Designing a minibinder against a BPSL0067 family protein

A tryptophan in a loop at the very start of the target chain marked one edge of the binding site, which ran across several strands and their neighboring loops. The target was a BPSL0067 family protein from Betaproteobacteria, and the binder was a helical minibinder of 83 residues. Nothing was measured: the structures were predictions, and every statement about binding was inferred from them.

Target sequence: MWKKGARVKGNNSIRPGTAIATFDSRGKYYGHAAIYINQTAAGINVYDQWNGMPLHYRPIFFKGHGYVSNDGDQFYVIE

Starting binder: DEDAFAEFMFRVENDPGYTRRLVIFLEVLLHWLEHMKKNSPDRRNFKNAVRFLRRLIKRLQKSSNPAVRKIARRSMKRLEKLQ

A model of the two together, with the target as the first chain:
Amino acid sequence: MWKKGARVKGNNSIRPGTAIATFDSRGKYYGHAAIYINQTAAGINVYDQWNGMPLHYRPIFFKGHGYVSNDGDQFYVIE
Amino acid sequence: DEDAFAEFMFRVENDPGYTRRLVIFLEVLLHWLEHMKKNSPDRRNFKNAVRFLRRLIKRLQKSSNPAVRKIARRSMKRLEKLQ
Repeated sequence: MWKKGARVKGNNSIRPGTAIATFDSRGKYYGHAAIYINQTAAGINVYDQWNGMPLHYRPIFFKGHGYVSNDGDQFYVIE
Repeated sequence: DEDAFAEFMFRVENDPGYTRRLVIFLEVLLHWLEHMKKNSPDRRNFKNAVRFLRRLIKRLQKSSNPAVRKIARRSMKRLEKLQ
């Protein structure tokens, strides 16, 4: 069972390879999971599944619009 | 990226706190494969993804860390069930 951990944004203790995800208001996994690489002021750089490929490298920008998977503010470490 | 993966694997081998991290890492990759199988008609991309994950798990099966080898064997069973 995946549990909601620490918020990713601004957390410099998260090491590359750490699994991160979005969670619903009850703290249950909901939406998207990704592998954390690093972050910048603009967002989180991850590997995730995109267009049928695992380990697709992309940024998830902070204050992103649309689905939670596009908003870096919504990501937490999976515990 | 190769550098990020190498750092993760180093910690998996040398930091006992990373056993849980490895489990969750593999669960995310398997979750992606399950999602691809369910939602994607592109069998080539699915087969390539399975091949990639199988190669990764086989590398983990050769780890000097017995806990890592045990996790890798369990993950291989899950992967084979998807096929």

The binder's first two helices made most of the initial contacts. Each step mutated the working design, meaning the best so far, and was compared with it.

Step 1. Leucine in place of Glu7, valine in place of Leu29 and glutamate in place of Met36 ranked far worse. Glu7 had formed a salt bridge with target Arg15, Leu29 had grazed target Leu55, and Met36 had rested on target Gln49 and Pro54. The variant could not be placed confidently on the target, so its new contacts were unknown.

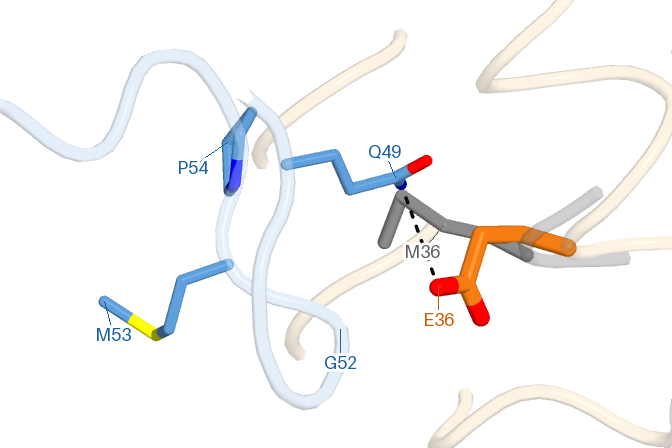
Glutamate in place of Met36 near target Gln49 and Pro54, with the old side chain gray, the new one orange and target residues blue. The close-ups each come from a single predicted structure, whose polar contacts are dashed; a bond that most other predictions lack is treated as absent in the text.

Step 2. With phenylalanine in place of Leu29, computed binding went up. Where leucine had only brushed target Leu55, the ring lay against both Pro54 and Leu55, probably covering this nonpolar patch more fully. Binder Phe5 also gained contact with target Tyr47. The mutation entered the working design.

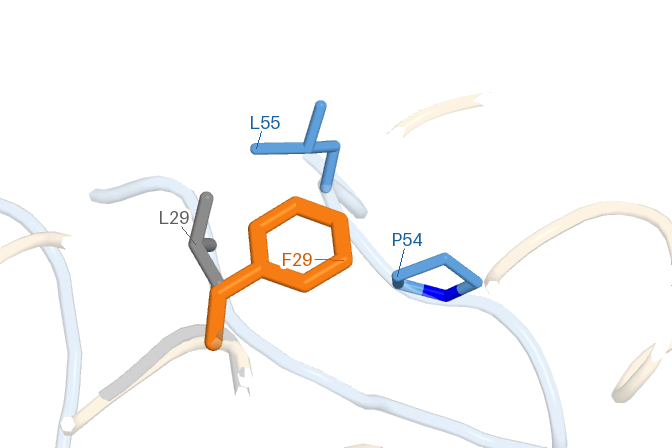
Phenylalanine in place of Leu29, beside target Pro54 and Leu55.

Step 3. Methionine in place of Glu27 was predicted to be severely damaging. The glutamate had leaned on target Trp2 and hydrogen-bonded to it, and no reliable binding arrangement emerged without it. A carboxylate accepts a hydrogen bond from an indole NH much better than methionine can, which may explain the loss.

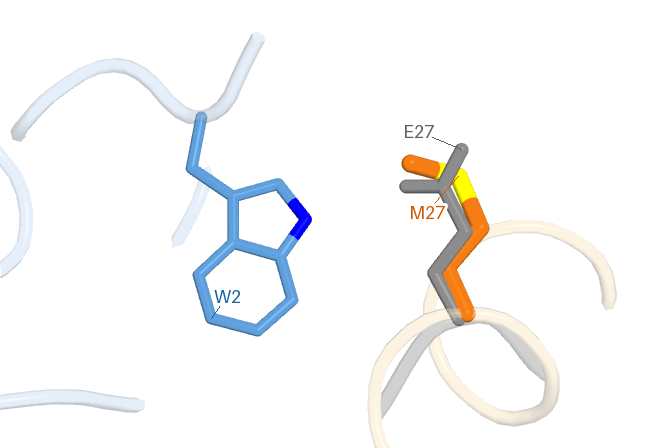
Methionine in place of Glu27, beside target Trp2.

Step 4. Tyrosine in place of Val12, glutamate in place of Asp15 and methionine in place of Phe25 together outperformed the working design in silico. Neither Val12 nor Asp15 had touched the target steadily. Now Tyr12 met target Pro16, and the longer Glu15 took over from Glu7 the salt bridge to target Arg15. Met25 kept the contact with target Ile35 and added Gly17, while binder Arg11 no longer crowded the like-charged Arg15. All three mutations were kept, though their contributions could not be separated.

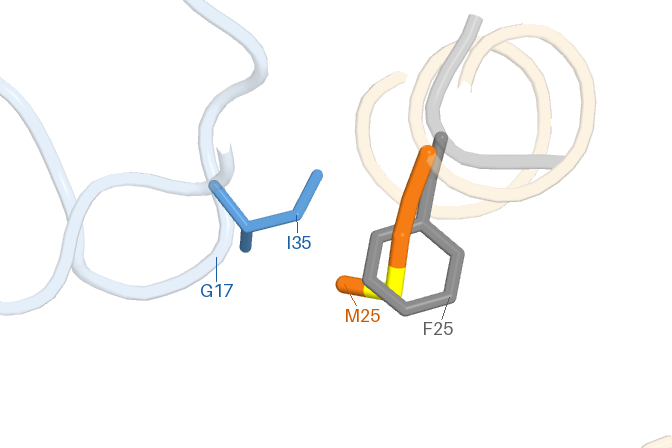
Methionine in place of Phe25, with target Gly17 and Ile35.

Step 5. Valine in place of Glu27, valine in place of Phe29 and lysine in place of Trp32 were predicted to destabilize the complex greatly. Val27 still touched target Trp2 but could not hydrogen-bond to it, and Val29 offered target Leu55 a smaller side chain. Trp32 had spanned target Asp48, Gln49 and Leu55. Of these, lysine retained only Gln49, although it bonded to the backbone of target Ala33.

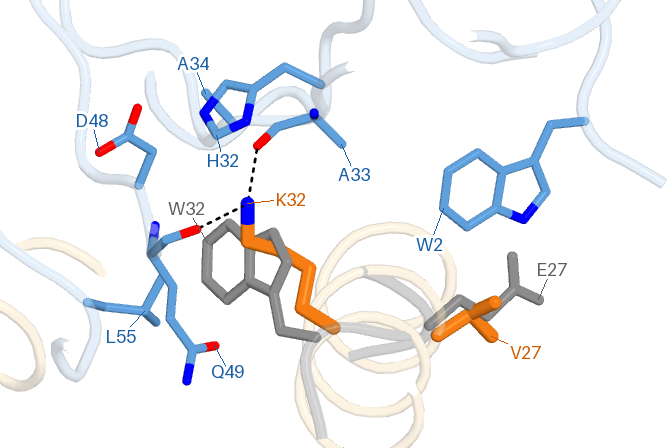
Lysine in place of Trp32 and valine in place of Glu27, with target Trp2, Ala33, Asp48, Gln49 and Leu55.

Step 6. Methionine in place of Phe8 ranked worse. The ring had covered target Pro16, Gly17, Ile37 and Tyr47, whereas methionine reached only Pro16 and Ile37. Both side chains were nonpolar, so the broad aromatic shape probably mattered. Binder His31 also lost its hydrogen bond to target Tyr29.

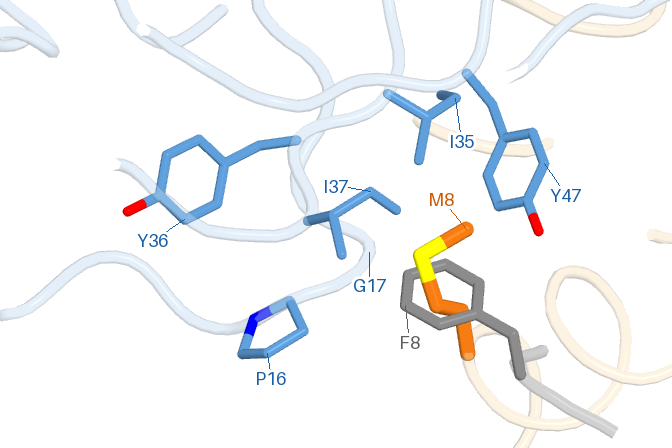
Methionine in place of Phe8, among target Pro16, Gly17, Ile37 and Tyr47.

Step 7. Computed binding went down with glutamine in place of Arg55. Neither residue made steady contact with the target from this position in the third helix. A salt bridge between binder Arg20 and target Glu79 disappeared elsewhere, but the contacts gave no direct explanation.

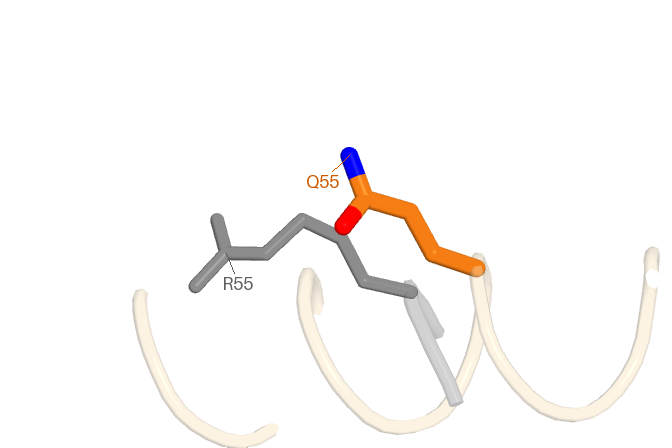
Glutamine in place of Arg55, with no target residue near enough to draw.

Step 8. Alanine in place of Glu15, tyrosine in place of Trp32 and tyrosine in place of Phe52 underperformed by a wide margin in silico. Alanine gave up the salt bridge to target Arg15. Tyr32 bonded to the backbone of target Ala33 but lost Leu55, and Tyr52 kept target Leu55 but lost Pro54. Lost charge pairing and thinner nonpolar packing may both have contributed.

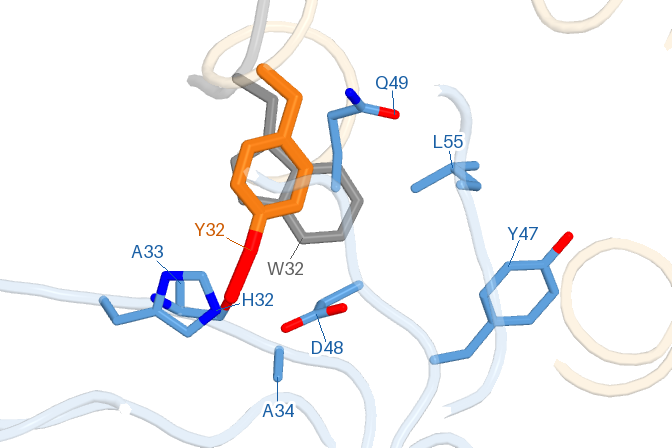
Tyrosine in place of Trp32, with target Ala33, Asp48, Gln49 and Leu55.

Step 9. Isoleucine in place of Arg21, phenylalanine in place of Met25 and leucine in place of Ala49 ranked much worse. Arg21 had lain along target Arg15 and Thr18, Met25 had met target Gly17 and Ile35, and Ala49 had skimmed target Pro54. The modelled complex was too uncertain to show new contacts. Phe25 had fitted in the starting design, so it could not simply be blamed.

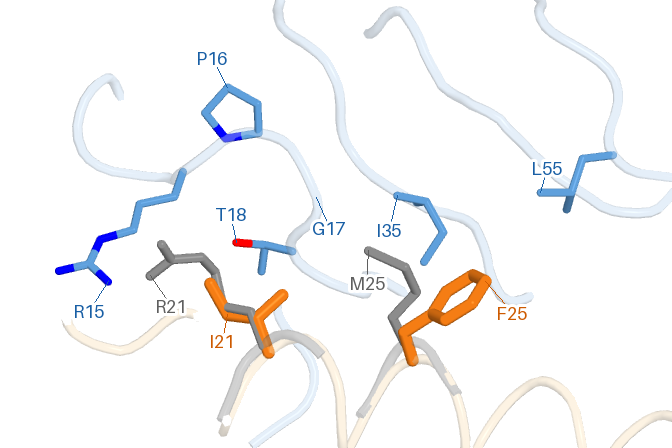
Isoleucine in place of Arg21 and phenylalanine in place of Met25, near target Arg15, Gly17, Thr18 and Ile35.

Step 10. Threonine in place of Met25 was predicted to be damaging. It still touched target Ile35 and exchanged packing against Gly17 for a hydrogen bond to that residue's backbone. The new bond apparently did not make up for the longer nonpolar side chain.

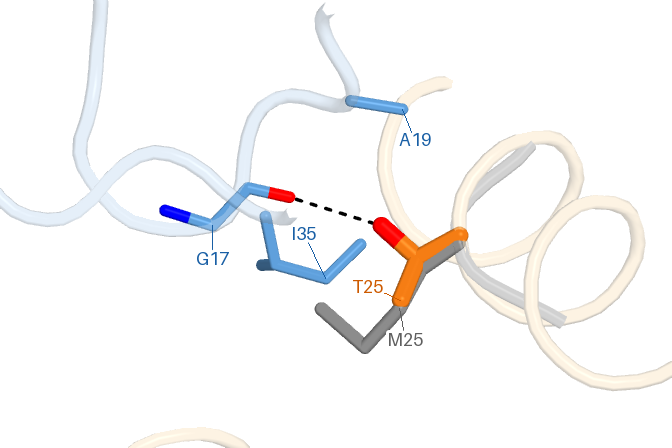
Threonine in place of Met25, with target Gly17, Ala19 and Ile35.

Step 11. Histidine in place of Glu27, histidine in place of Met36 and leucine in place of Phe52 lowered computed binding. His27 lost the hydrogen bond to target Trp2 and hardly reached it. His36 kept target Gly52 but not Gln49, and Leu52 kept target Leu55 but not Pro54. Each position gave something up, so none could be singled out.

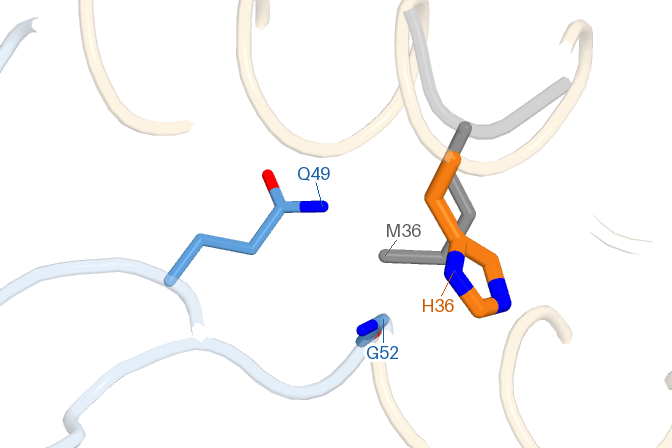
Histidine in place of Met36, near target Gln49 and Gly52.

Step 12. For arginine in place of Phe8, valine in place of Ile24 and tryptophan in place of Met36, computed binding dropped sharply. Arg8 put a charge against target Pro16 and Ile37 and lost Gly17 and Tyr47. Val24 preserved the contacts with target Ala19 and Ile78. Trp36 added target Met53 and a hydrogen bond to Asn51, but any benefit was outweighed in this combination.

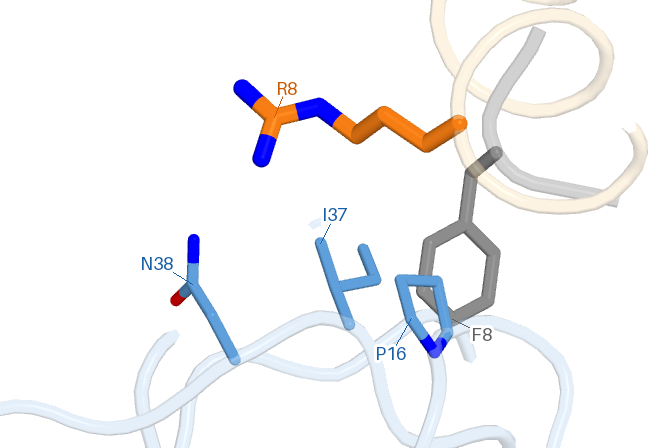
Arginine in place of Phe8 near target Pro16 and Ile37, with the old binder laid onto the new pose.

Step 13. Tyrosine in place of Ala4, leucine in place of Glu15 and glutamate in place of Met25 were predicted to be strongly destabilizing. No dependable pose was found. Ala4 had only grazed target Tyr47. Leucine could not maintain the salt bridge to target Arg15, and glutamate would have brought a charge against the nonpolar target Ile35, both plausible costs.

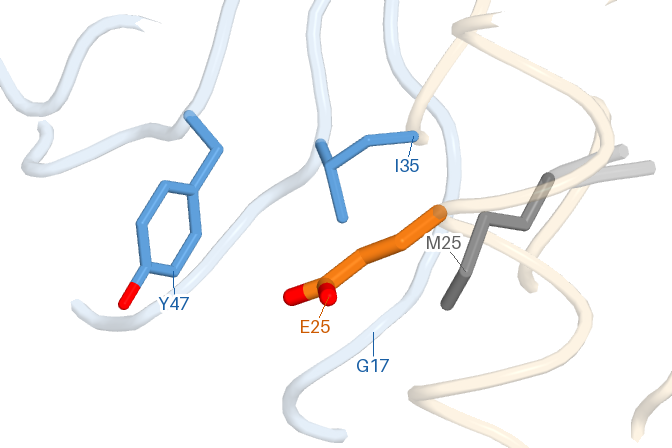
Glutamate in place of Met25 near target Gly17 and Ile35, with the variant laid onto the earlier design's pose.

Step 14. Isoleucine in place of Ala6, leucine in place of Asn45 and arginine in place of Lys70 were predicted to be advantageous. Positions 6 and 70 had no steady target contact before or after. Asn45 had touched target Gly52, and leucine extended this to the nonpolar Pro54. Binder Trp32 gained packing on target Ala33 and Trp50 and a hydrogen bond to the Ala33 backbone, while the bridge from binder Arg20 to target Glu79 was lost. Leu45 was a plausible but unproven cause of the gain, and all three mutations were carried forward.

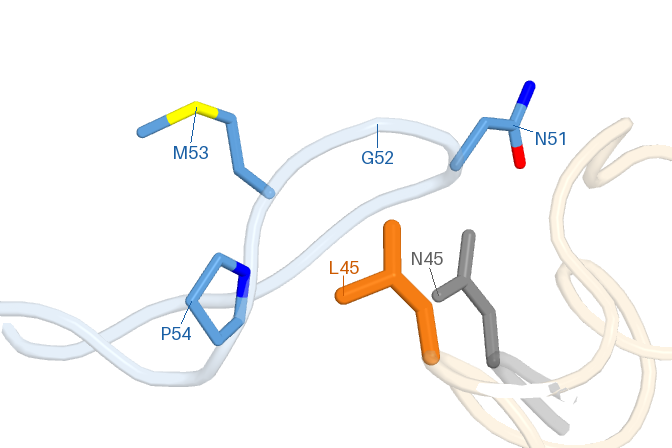
Leucine in place of Asn45, beside target Gly52 and Pro54.

Step 15. Valine in place of Leu33 was predicted to be tolerated, ranking about the same. Neither side chain engaged the target steadily, although binder Ser40 lost a hydrogen bond to the backbone of target Asn51. The working design kept its leucine.

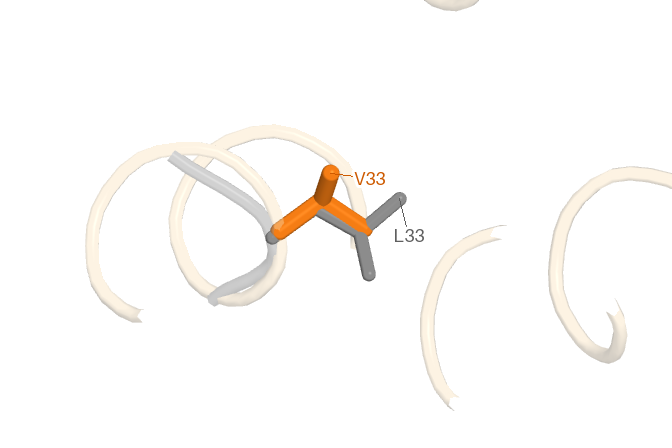
Valine in place of Leu33, with no target residue within drawing range.

Step 16. Leucine in place of Phe8, valine in place of Ile24 and phenylalanine in place of His31 greatly underperformed in silico. Leu8 lost target Gly17 and Tyr47, as methionine and arginine had, while Val24 again held target Ala19 and Ile78. Phe31 stayed against target Trp2 and Tyr29 but lost Trp50 and, lacking a ring nitrogen, the hydrogen bond to Tyr29.

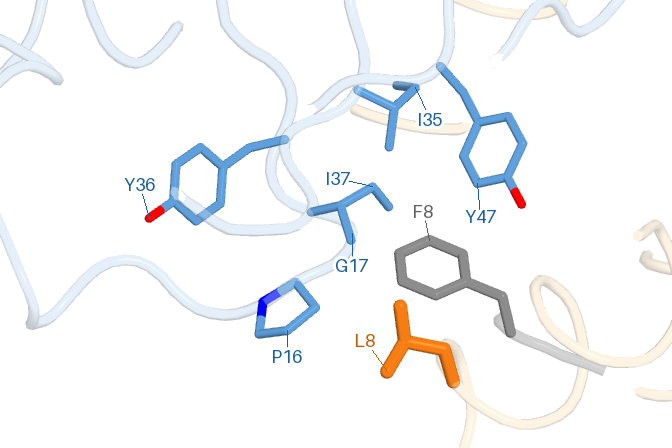
Leucine in place of Phe8, among target Pro16, Gly17, Ile37 and Tyr47.

The best design came from step 14 and combined the mutations of steps 2, 4 and 14. It ranked far better than the start, with a confidently predicted interface.

Final binder: DEDAFIEFMFRYENEPGYTRRLVIMLEVFLHWLEHMKKNSPDRRLFKNAVRFLRRLIKRLQKSSNPAVRRIARRSMKRLEKLQ

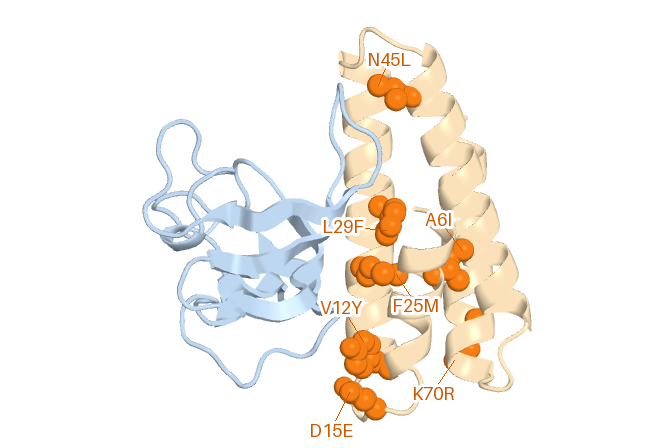
The final complex, with the target pale blue, the binder pale orange and side chains that differ from the start as orange spheres.

For this target, the predictions favored broad nonpolar packing with a few well-placed polar partners. Single mutations supported binder Phe8 over target Pro16, Gly17, Ile37 and Tyr47, Phe29 against target Leu55, a long nonpolar Met25 on target Ile35, and Glu27 hydrogen-bonded to target Trp2. They also favored keeping binder Arg55, for unclear reasons.

Evidence from combined mutations was less certain. It favored a large aromatic Trp32 against target Ala33, Gln49 and Leu55, an acidic Glu15 facing target Arg15, and a hydrogen-bonding His31 at target Tyr29. Binder Tyr12 on target Pro16, and Leu45 and Phe52 on the target's Pro54 and Leu55 patch, extended the packing. The predictions argued against removing the ring at binder position 8, shrinking position 32, putting polar or charged groups at position 25, and giving up the acids at positions 15 and 27.